Scientist: The target is a thioredoxin-dependent peroxiredoxin from unclassified Euryarchaeota: MVEVGEKAPDFTLLSDEGKPVTLSKEVGHGPVVLSFYVFDFSSVCQGQLCAMRDAMGDLQAAGAKVFGISTDGHHSHRAFRQQNQISYPLLSDWNKQASRAYGVLYERLGEFNLQGVSKRSVFVLDRHGVVRYKWVTEDSKIPPDAKRVLEEVKKLAA

The starting design is a 64-residue minibinder: SLPRRAKEIDDIMFPIEVQMGQVAAALYDDGPDRGLDRLLTALRDRMATYERMYNAVQAMIARQ

This is the structural model for those sequences.
């Protein structure tokens, strides 16, 4: 389980463009925000999805590298990103390695074949790849606190 | 050519993967549905086949 003050587990995941992104190569220049989410096309809470999208853009504007992560495939990510005008890369945890390493994999979600998806969570890393803020919810309908995440990013960027 | 074959397989995988995501999200949003669950299983099985084909072609490219 990843805790505040620990080095974030490294990973290499395909972006929505089909290119490998390795976390350890992305740190070193400023804060990194990792936002895990459940499904690309979920409409259970439209307002929550819009707030997350807007918050990710605000975090980028504050100088953070921002990555959305779900167990959807990179083709799904490309379609989802285009449909929703998402300005940051989406990384495919198709094999669930990052979600397991961060301790954010649902063991069960619903009745059918919906196991093995990521809990909604946010990790803010400093320039050394150390976790400085962690938020994880077991209830997939609870949105992250975007203002708190932005505050943490601003502290690290200063 | 091998890069062309890889692209052909990738182009087939794209709509399957998008449909998998849409069906999974519908099951999550709207609750259990036997037809959608069977469809999701079938899409996952088809995707696994194409993934094996794609990976085999990529391995051949890497040996060149």
């Amino acid at each position: 389980m990843v805790e505040v003050g620990e080095k974030a587990p490294d990973f290499t995941l395909l972006s929505d463009e089909g290119k490998p992104v390795t976390l350890s190569k992305e740190v070193g220049h400023g804060p990194v925000v990792l936002s895990f989410y459940v499904f690309d096309f979920s409409s259970v809470c439209q307002g929550q999805l819009c707030a997350m999208r807007d918050a990710m853009g605000d975090l980028q504007a504050a100088g953070a590298k921002v990555f959305g992560i779900s167990t959807d495939g990179h083709h799904s990510h490309r379609a989802f990103r285009q449909q929703n005008q998402i300005s940051y890369p989406l990384l495919s945890d198709w094999n669930k390695q990052a979600s397991r390493a961060y301790g954010v994999l649902y063991e069960r979600l619903g009745e059918f074949n919906l196991q093995g998806v990521s809990k909604r969570s946010v990790f803010v890393l400093d320039r050394h790849g150390v976790v400085r803020y962690k938020w994880v919810t077991e209830d997939s309908k609870i949105p992250p606190d975007a203002k708190r995440v932005l505050e943490e990013v601003k502290k690290l960027a200063a | 050519s091998l890069p062309r074959r890889a692209k052909e397989i990738d182009d087939i995988m794209f709509p399957i993967e998008v449909q998998m995501g849409q069906v999974a999200a519908a099951l999550y949003d709207d609750g259990p549905d036997r037809g959608l669950d069977r469809l999701l299983t079938a899409l996952r099985d088809r995707m696994a086949t194409y993934e094996r084909m794609y990976n085999a072609v990529q391995a051949m490219i890497a040996r060149q």

How does it sit?

Colleague: All structures and binding effects here are computed, not measured. The binder's first helix runs from target His75 past Phe41 to Ser42, while its second meets target Trp94 and Asn113. Each mutant is made from, and compared with, the best design so far, called the template.

Scientist: What's the verdict on p.Gly21Ser?

Colleague: Favourable: predicted binding improves greatly. Gly21, in the first helix, hardly reaches the target. Serine rests against target Phe41 and hydrogen-bonds to Asp72 and Ser76, so its hydroxyl probably fills a small polar gap. Ser21 joins the template.

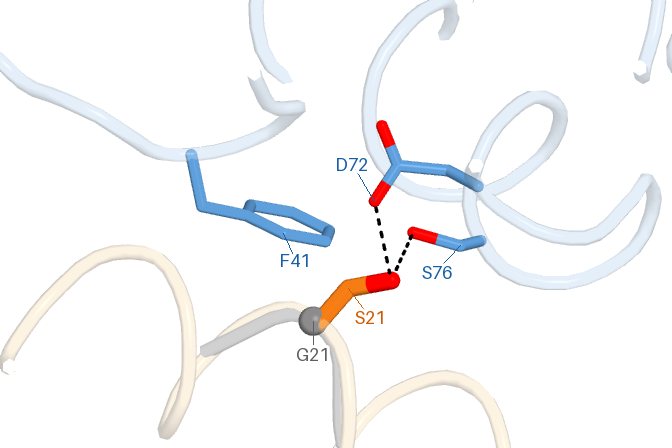
The p.Gly21Ser edit beside target Phe41, Asp72 and Ser76, with the old residue gray, the new orange and the target's blue. The close-ups each come from a single predicted structure, whose polar contacts are dashed; the discussion ignores those that don't recur across predictions.

Scientist: Should p.Phe14Tyr with p.Glu17Asn bind worse than the template?

Colleague: No, it is predicted to bind better. On the first helix, Tyr14 keeps target His75 and adds Arg78. The shorter, neutral Asn17 retains hydrogen bonds to the target backbone at His75 and Ser76, though not His74. This mutant cannot separate their contributions, and both carry forward.

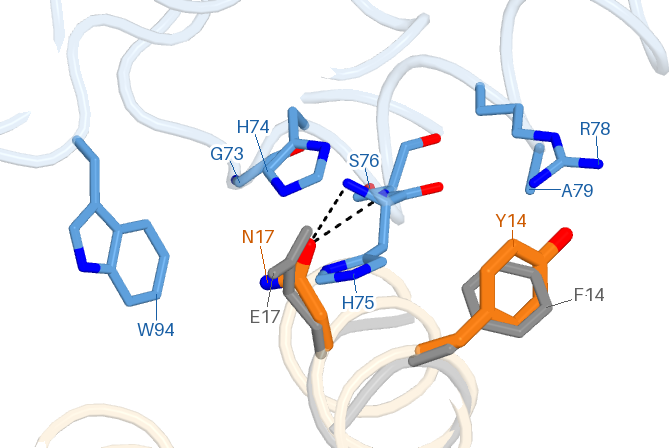
The p.Phe14Tyr and p.Glu17Asn edits near target His74, His75, Ser76 and Arg78.

Scientist: Would p.Met13His with p.Asp37Tyr be expected to mature affinity?

Colleague: No, predicted affinity erodes sharply. Met13 lies against target His75, which histidine only grazes. In the second helix, Tyr37 trades aspartate's hydrogen bonds with target Asn113 for contact with Phe112. Either loss could be responsible.

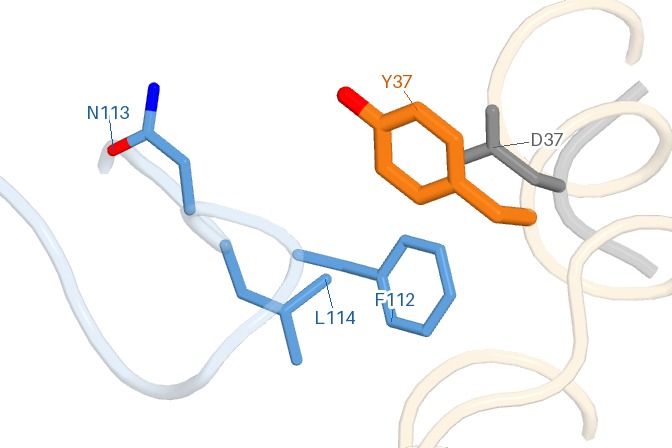
The p.Asp37Tyr edit near target Phe112, Asn113 and Leu114.

Scientist: Could p.Tyr28Phe give a tighter modelled hold?

Colleague: No, the predicted hold stays similar, so Tyr28 remains. Late in the first helix, either ring contacts target Phe39, Ser42 and Leu109. Removing the hydroxyl loses the hydrogen bonds to target Ser140, which apparently matter little.

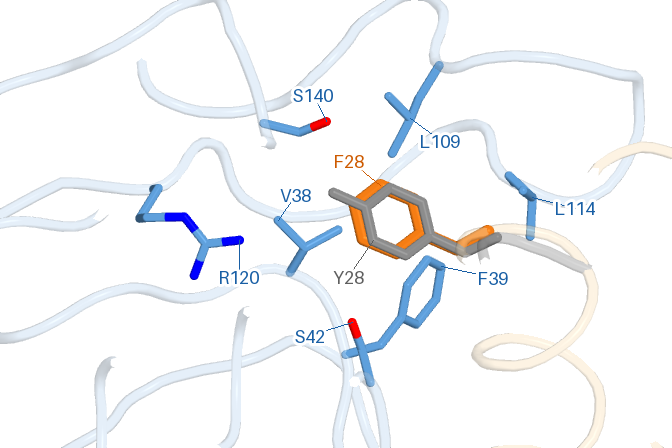
The p.Tyr28Phe edit among target Phe39, Ser42, Leu109 and Ser140.

Scientist: Could p.Tyr14Gln cost some predicted grip?

Colleague: No, the modelled grip is about as before. Glutamine keeps target His75 but loses Arg78, suggesting that this position can do without a ring. The template is unchanged.

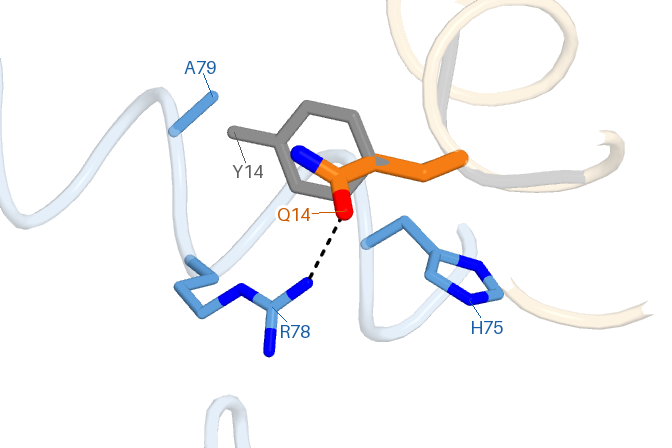
The p.Tyr14Gln edit beside target His75, Arg78 and Ala79.

Scientist: What's the verdict on p.Tyr14Phe with p.Ser21Gly?

Colleague: Unfavourable, with weaker predicted binding. Phe14 loses target Arg78, and Gly21 gives up the hydrogen bonds to target Asp72 and Ser76. Serine's earlier gain on its own makes glycine the likelier cause.

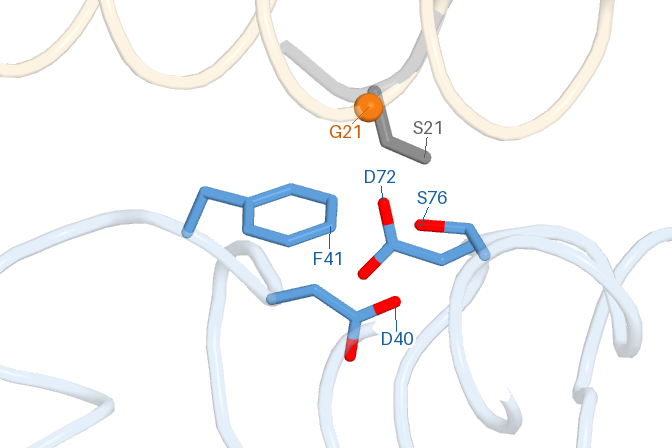
The p.Ser21Gly edit beside target Phe41, Asp72 and Ser76.

Scientist: In deciding what to keep, should we expect p.Met13Phe to bind worse?

Colleague: Yes, it is predicted to be far worse than the template. A rigid ring may not fit where flexible methionine meets target His75, but the mutant has no reliable placement to confirm that.

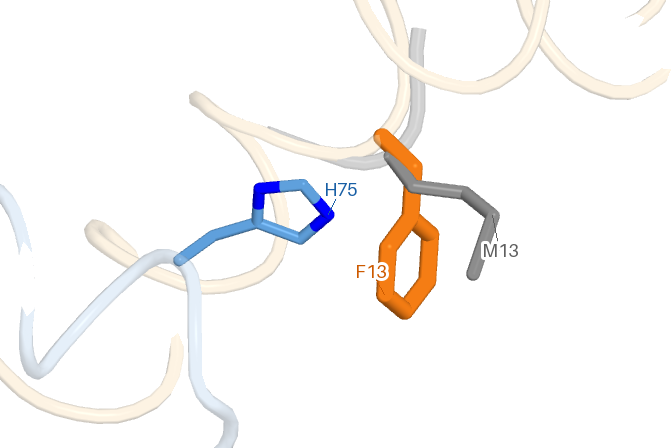
The p.Met13Phe edit next to target His75.

Scientist: Would p.Ser21Thr count as affinity-maturing in the predictions?

Colleague: No, computed affinity stays about flat. Threonine keeps the hydrogen bond to target Ser76 and loses the one to Asp72, while nestling against Asp40, Phe41 and Asp72. Extra packing may offset the lost bond. Ser21 stays.

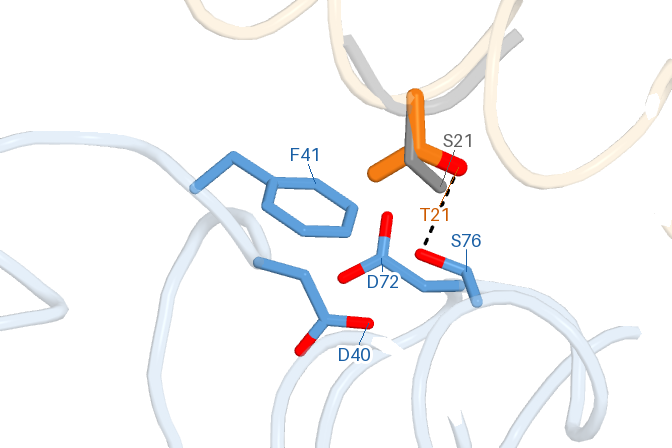
The p.Ser21Thr edit among target Asp40, Phe41, Asp72 and Ser76.

Scientist: Could p.Tyr14Phe alone tighten the predicted hold?

Colleague: No, the modelled hold is similar, and Tyr14 stays. Phenylalanine keeps target His75 without reaching Arg78. That points to Asn17 as the source of the earlier paired gain, and to Gly21 for the paired loss.

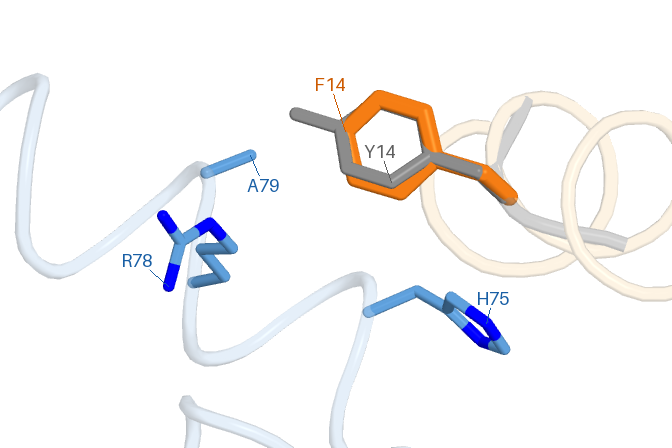
The p.Tyr14Phe edit near target His75, Arg78 and Ala79.

Scientist: Could p.Tyr14Phe with p.Ala25Ile cost some modelled grip?

Colleague: Yes, the predicted grip loosens greatly, and no dependable binding arrangement emerges. Since Phe14 alone is tolerated, Ile25 is the likely cause. In the first helix, Ala25 sits against target Phe41 and Ser42, where a branched side chain may lack room.

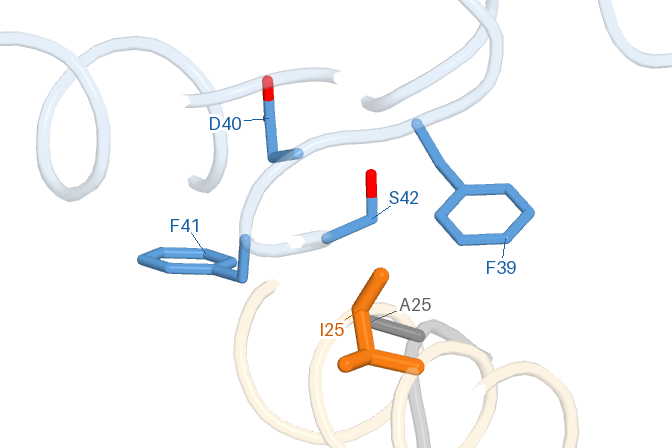
The p.Ala25Ile edit beside target Phe39, Phe41 and Ser42.

Scientist: What's the verdict on p.Met47Phe?

Colleague: Favourable: predicted binding improves. From the second helix, methionine contacts target Trp94, whereas phenylalanine reaches both Trp94 and His75. Its broad ring plausibly suits these two aromatic neighbours. Phe47 joins the template.

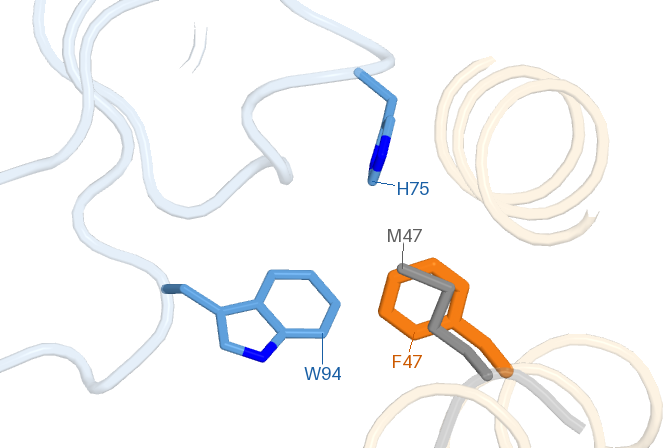
The p.Met47Phe edit with target His75 and Trp94.

Scientist: Should p.Tyr14His with p.Asp29Gly bind worse than this template?

Colleague: Yes, predicted binding is far worse, with no trustworthy placement. In the template, Tyr14 touches target His75 and Arg78, while Asp29 hydrogen-bonds to target Ser42 and the Ser43 backbone. Glycine removes that polar side chain and may fray the first helix's end, but neither edit is isolated.

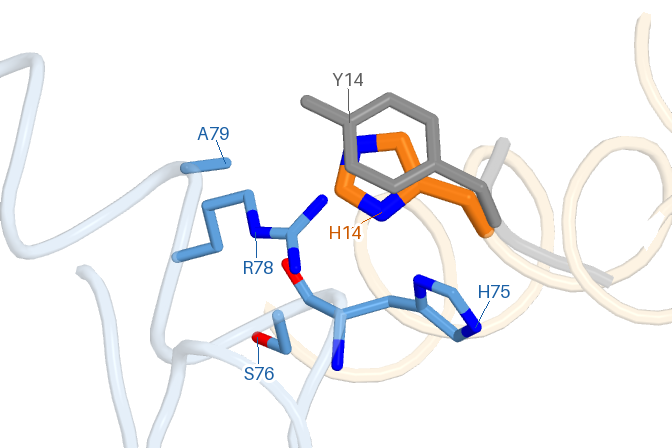
The p.Tyr14His edit near target His75, Ser76 and Arg78.

Scientist: Would p.Ser21Glu be expected to mature affinity?

Colleague: No, it erodes predicted affinity. Glutamate replaces serine's hydrogen bonds with one to the target's Gly73 backbone and puts a negative charge near target Asp72. Repulsion probably contributes.

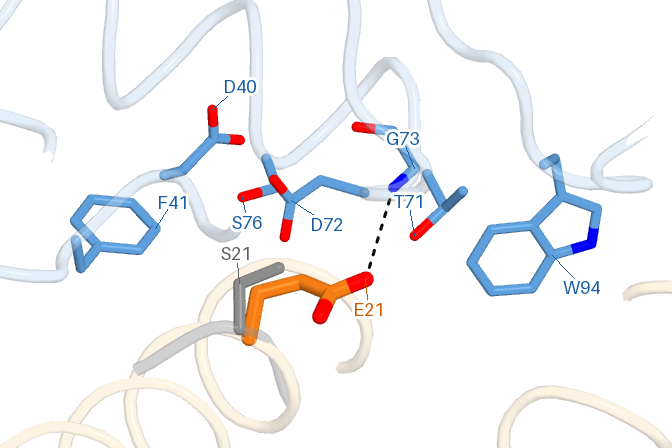
The p.Ser21Glu edit among target Phe41, Asp72, Gly73 and Ser76.

Scientist: Could p.Ala25Leu give a tighter computed hold?

Colleague: No, a much looser hold is predicted, and the binder's position becomes uncertain. As with isoleucine, the space alanine occupies against target Phe41 and Ser42 seems too small.

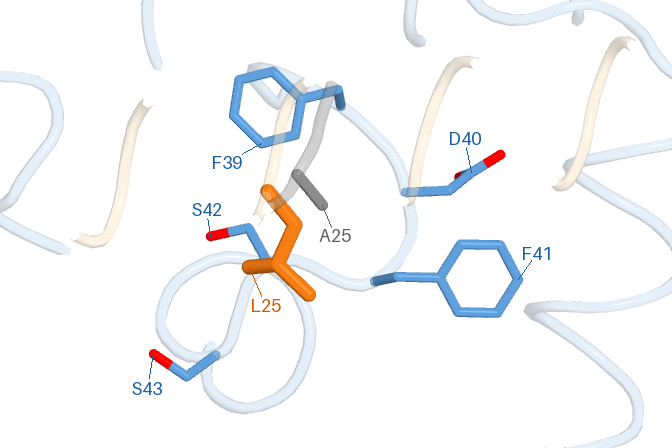
The p.Ala25Leu edit near target Phe39, Phe41 and Ser42.

Scientist: Could p.Ala25Tyr cost some predicted grip?

Colleague: Yes, the modelled grip loosens. Tyrosine keeps target Ser42 but contacts Phe39 instead of Phe41. Binder Tyr28 also loses its contact with target Ser42 and its bond to the Ser140 backbone, suggesting that the added bulk disturbs its neighbours.

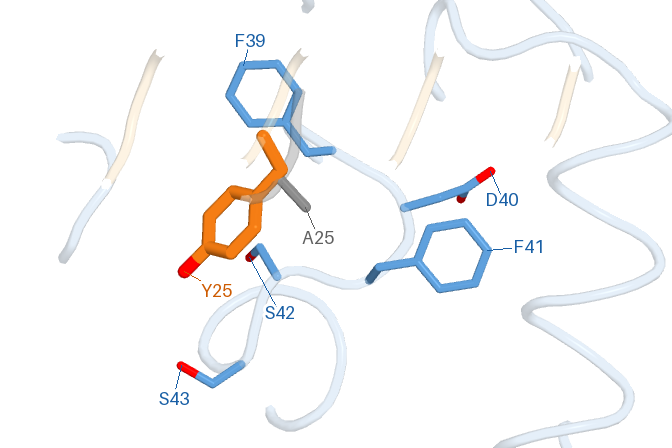
The p.Ala25Tyr edit beside target Phe39, Phe41 and Ser42.

Scientist: What's the verdict on p.Asp29Glu?

Colleague: Neutral: predicted binding is essentially unchanged. Glutamate keeps the bond to the target's Ser43 backbone and swaps a hydrogen bond with Ser42 for one with Ser43. These serines seem to accept either acid. Asp29 stays.

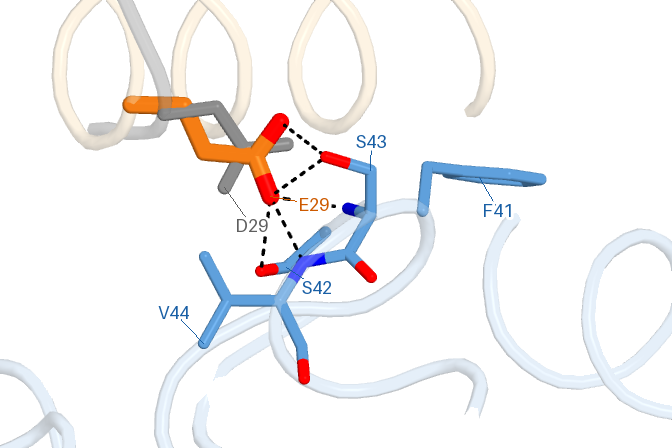
The p.Asp29Glu edit near target Ser42, Ser43 and Val44.

Scientist: Should we expect p.Gly31Leu to bind worse than the template?

Colleague: Yes, far worse in the prediction. Neither residue steadily touches the target from this binder loop, so direct contacts don't explain it. Elsewhere, Tyr14 loses target Arg78 and Asp29 loses its hydrogen bond to target Ser42. Glycine may permit a turn that positions the helices.

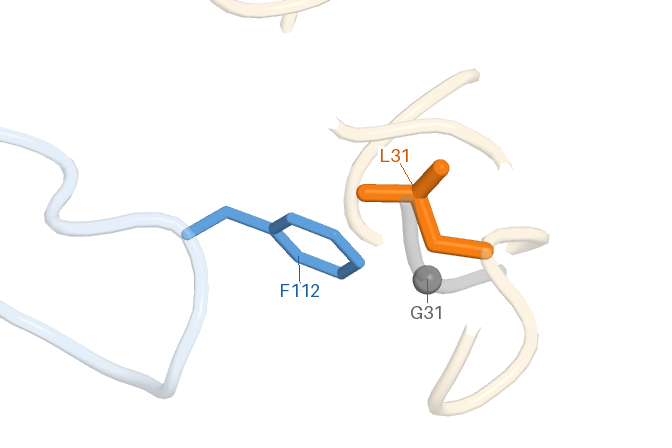
The p.Gly31Leu edit with target Phe112.

Scientist: Which design is best overall?

Colleague: The one carrying p.Phe14Tyr, p.Glu17Asn, p.Gly21Ser and p.Met47Phe. It has a confidently modelled interface and is predicted to bind far better than the start: SLPRRAKEIDDIMYPINVQMSQVAAALYDDGPDRGLDRLLTALRDRFATYERMYNAVQAMIARQ

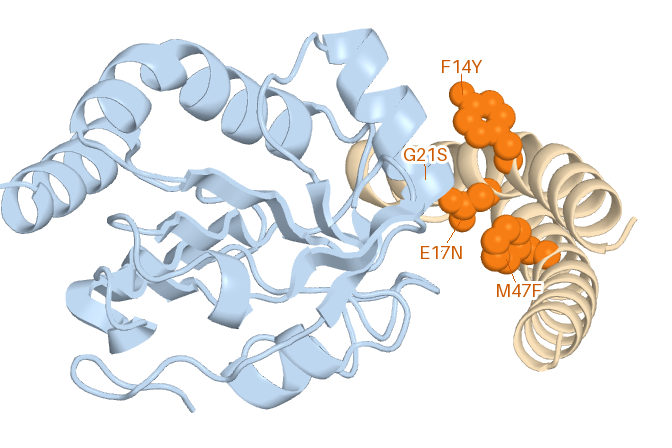
The final complex, with the target pale blue, the binder pale orange and side chains that differ from the start as orange spheres.

Scientist: So what does this target want from a binder?

Colleague: The predictions favour a small hydroxyl side chain, serine or threonine, at binder position 21, facing target Asp72 and Ser76, and little alanine at 25 against target Phe41 and Ser42. Around target His75 they favour flexible methionine at 13, probably asparagine at 17, and phenylalanine at 47, which also meets target Trp94.

There is more freedom elsewhere in the binder: tyrosine, phenylalanine or glutamine at 14, tyrosine or phenylalanine at 28, and either acid at 29.

The predictions argue against bulk at 25, glycine or glutamate at 21, phenylalanine at 13, and leucine in place of loop Gly31. Removing the polar contacts of binder Asp29 or Asp37 also looks risky, though that evidence comes only from paired edits.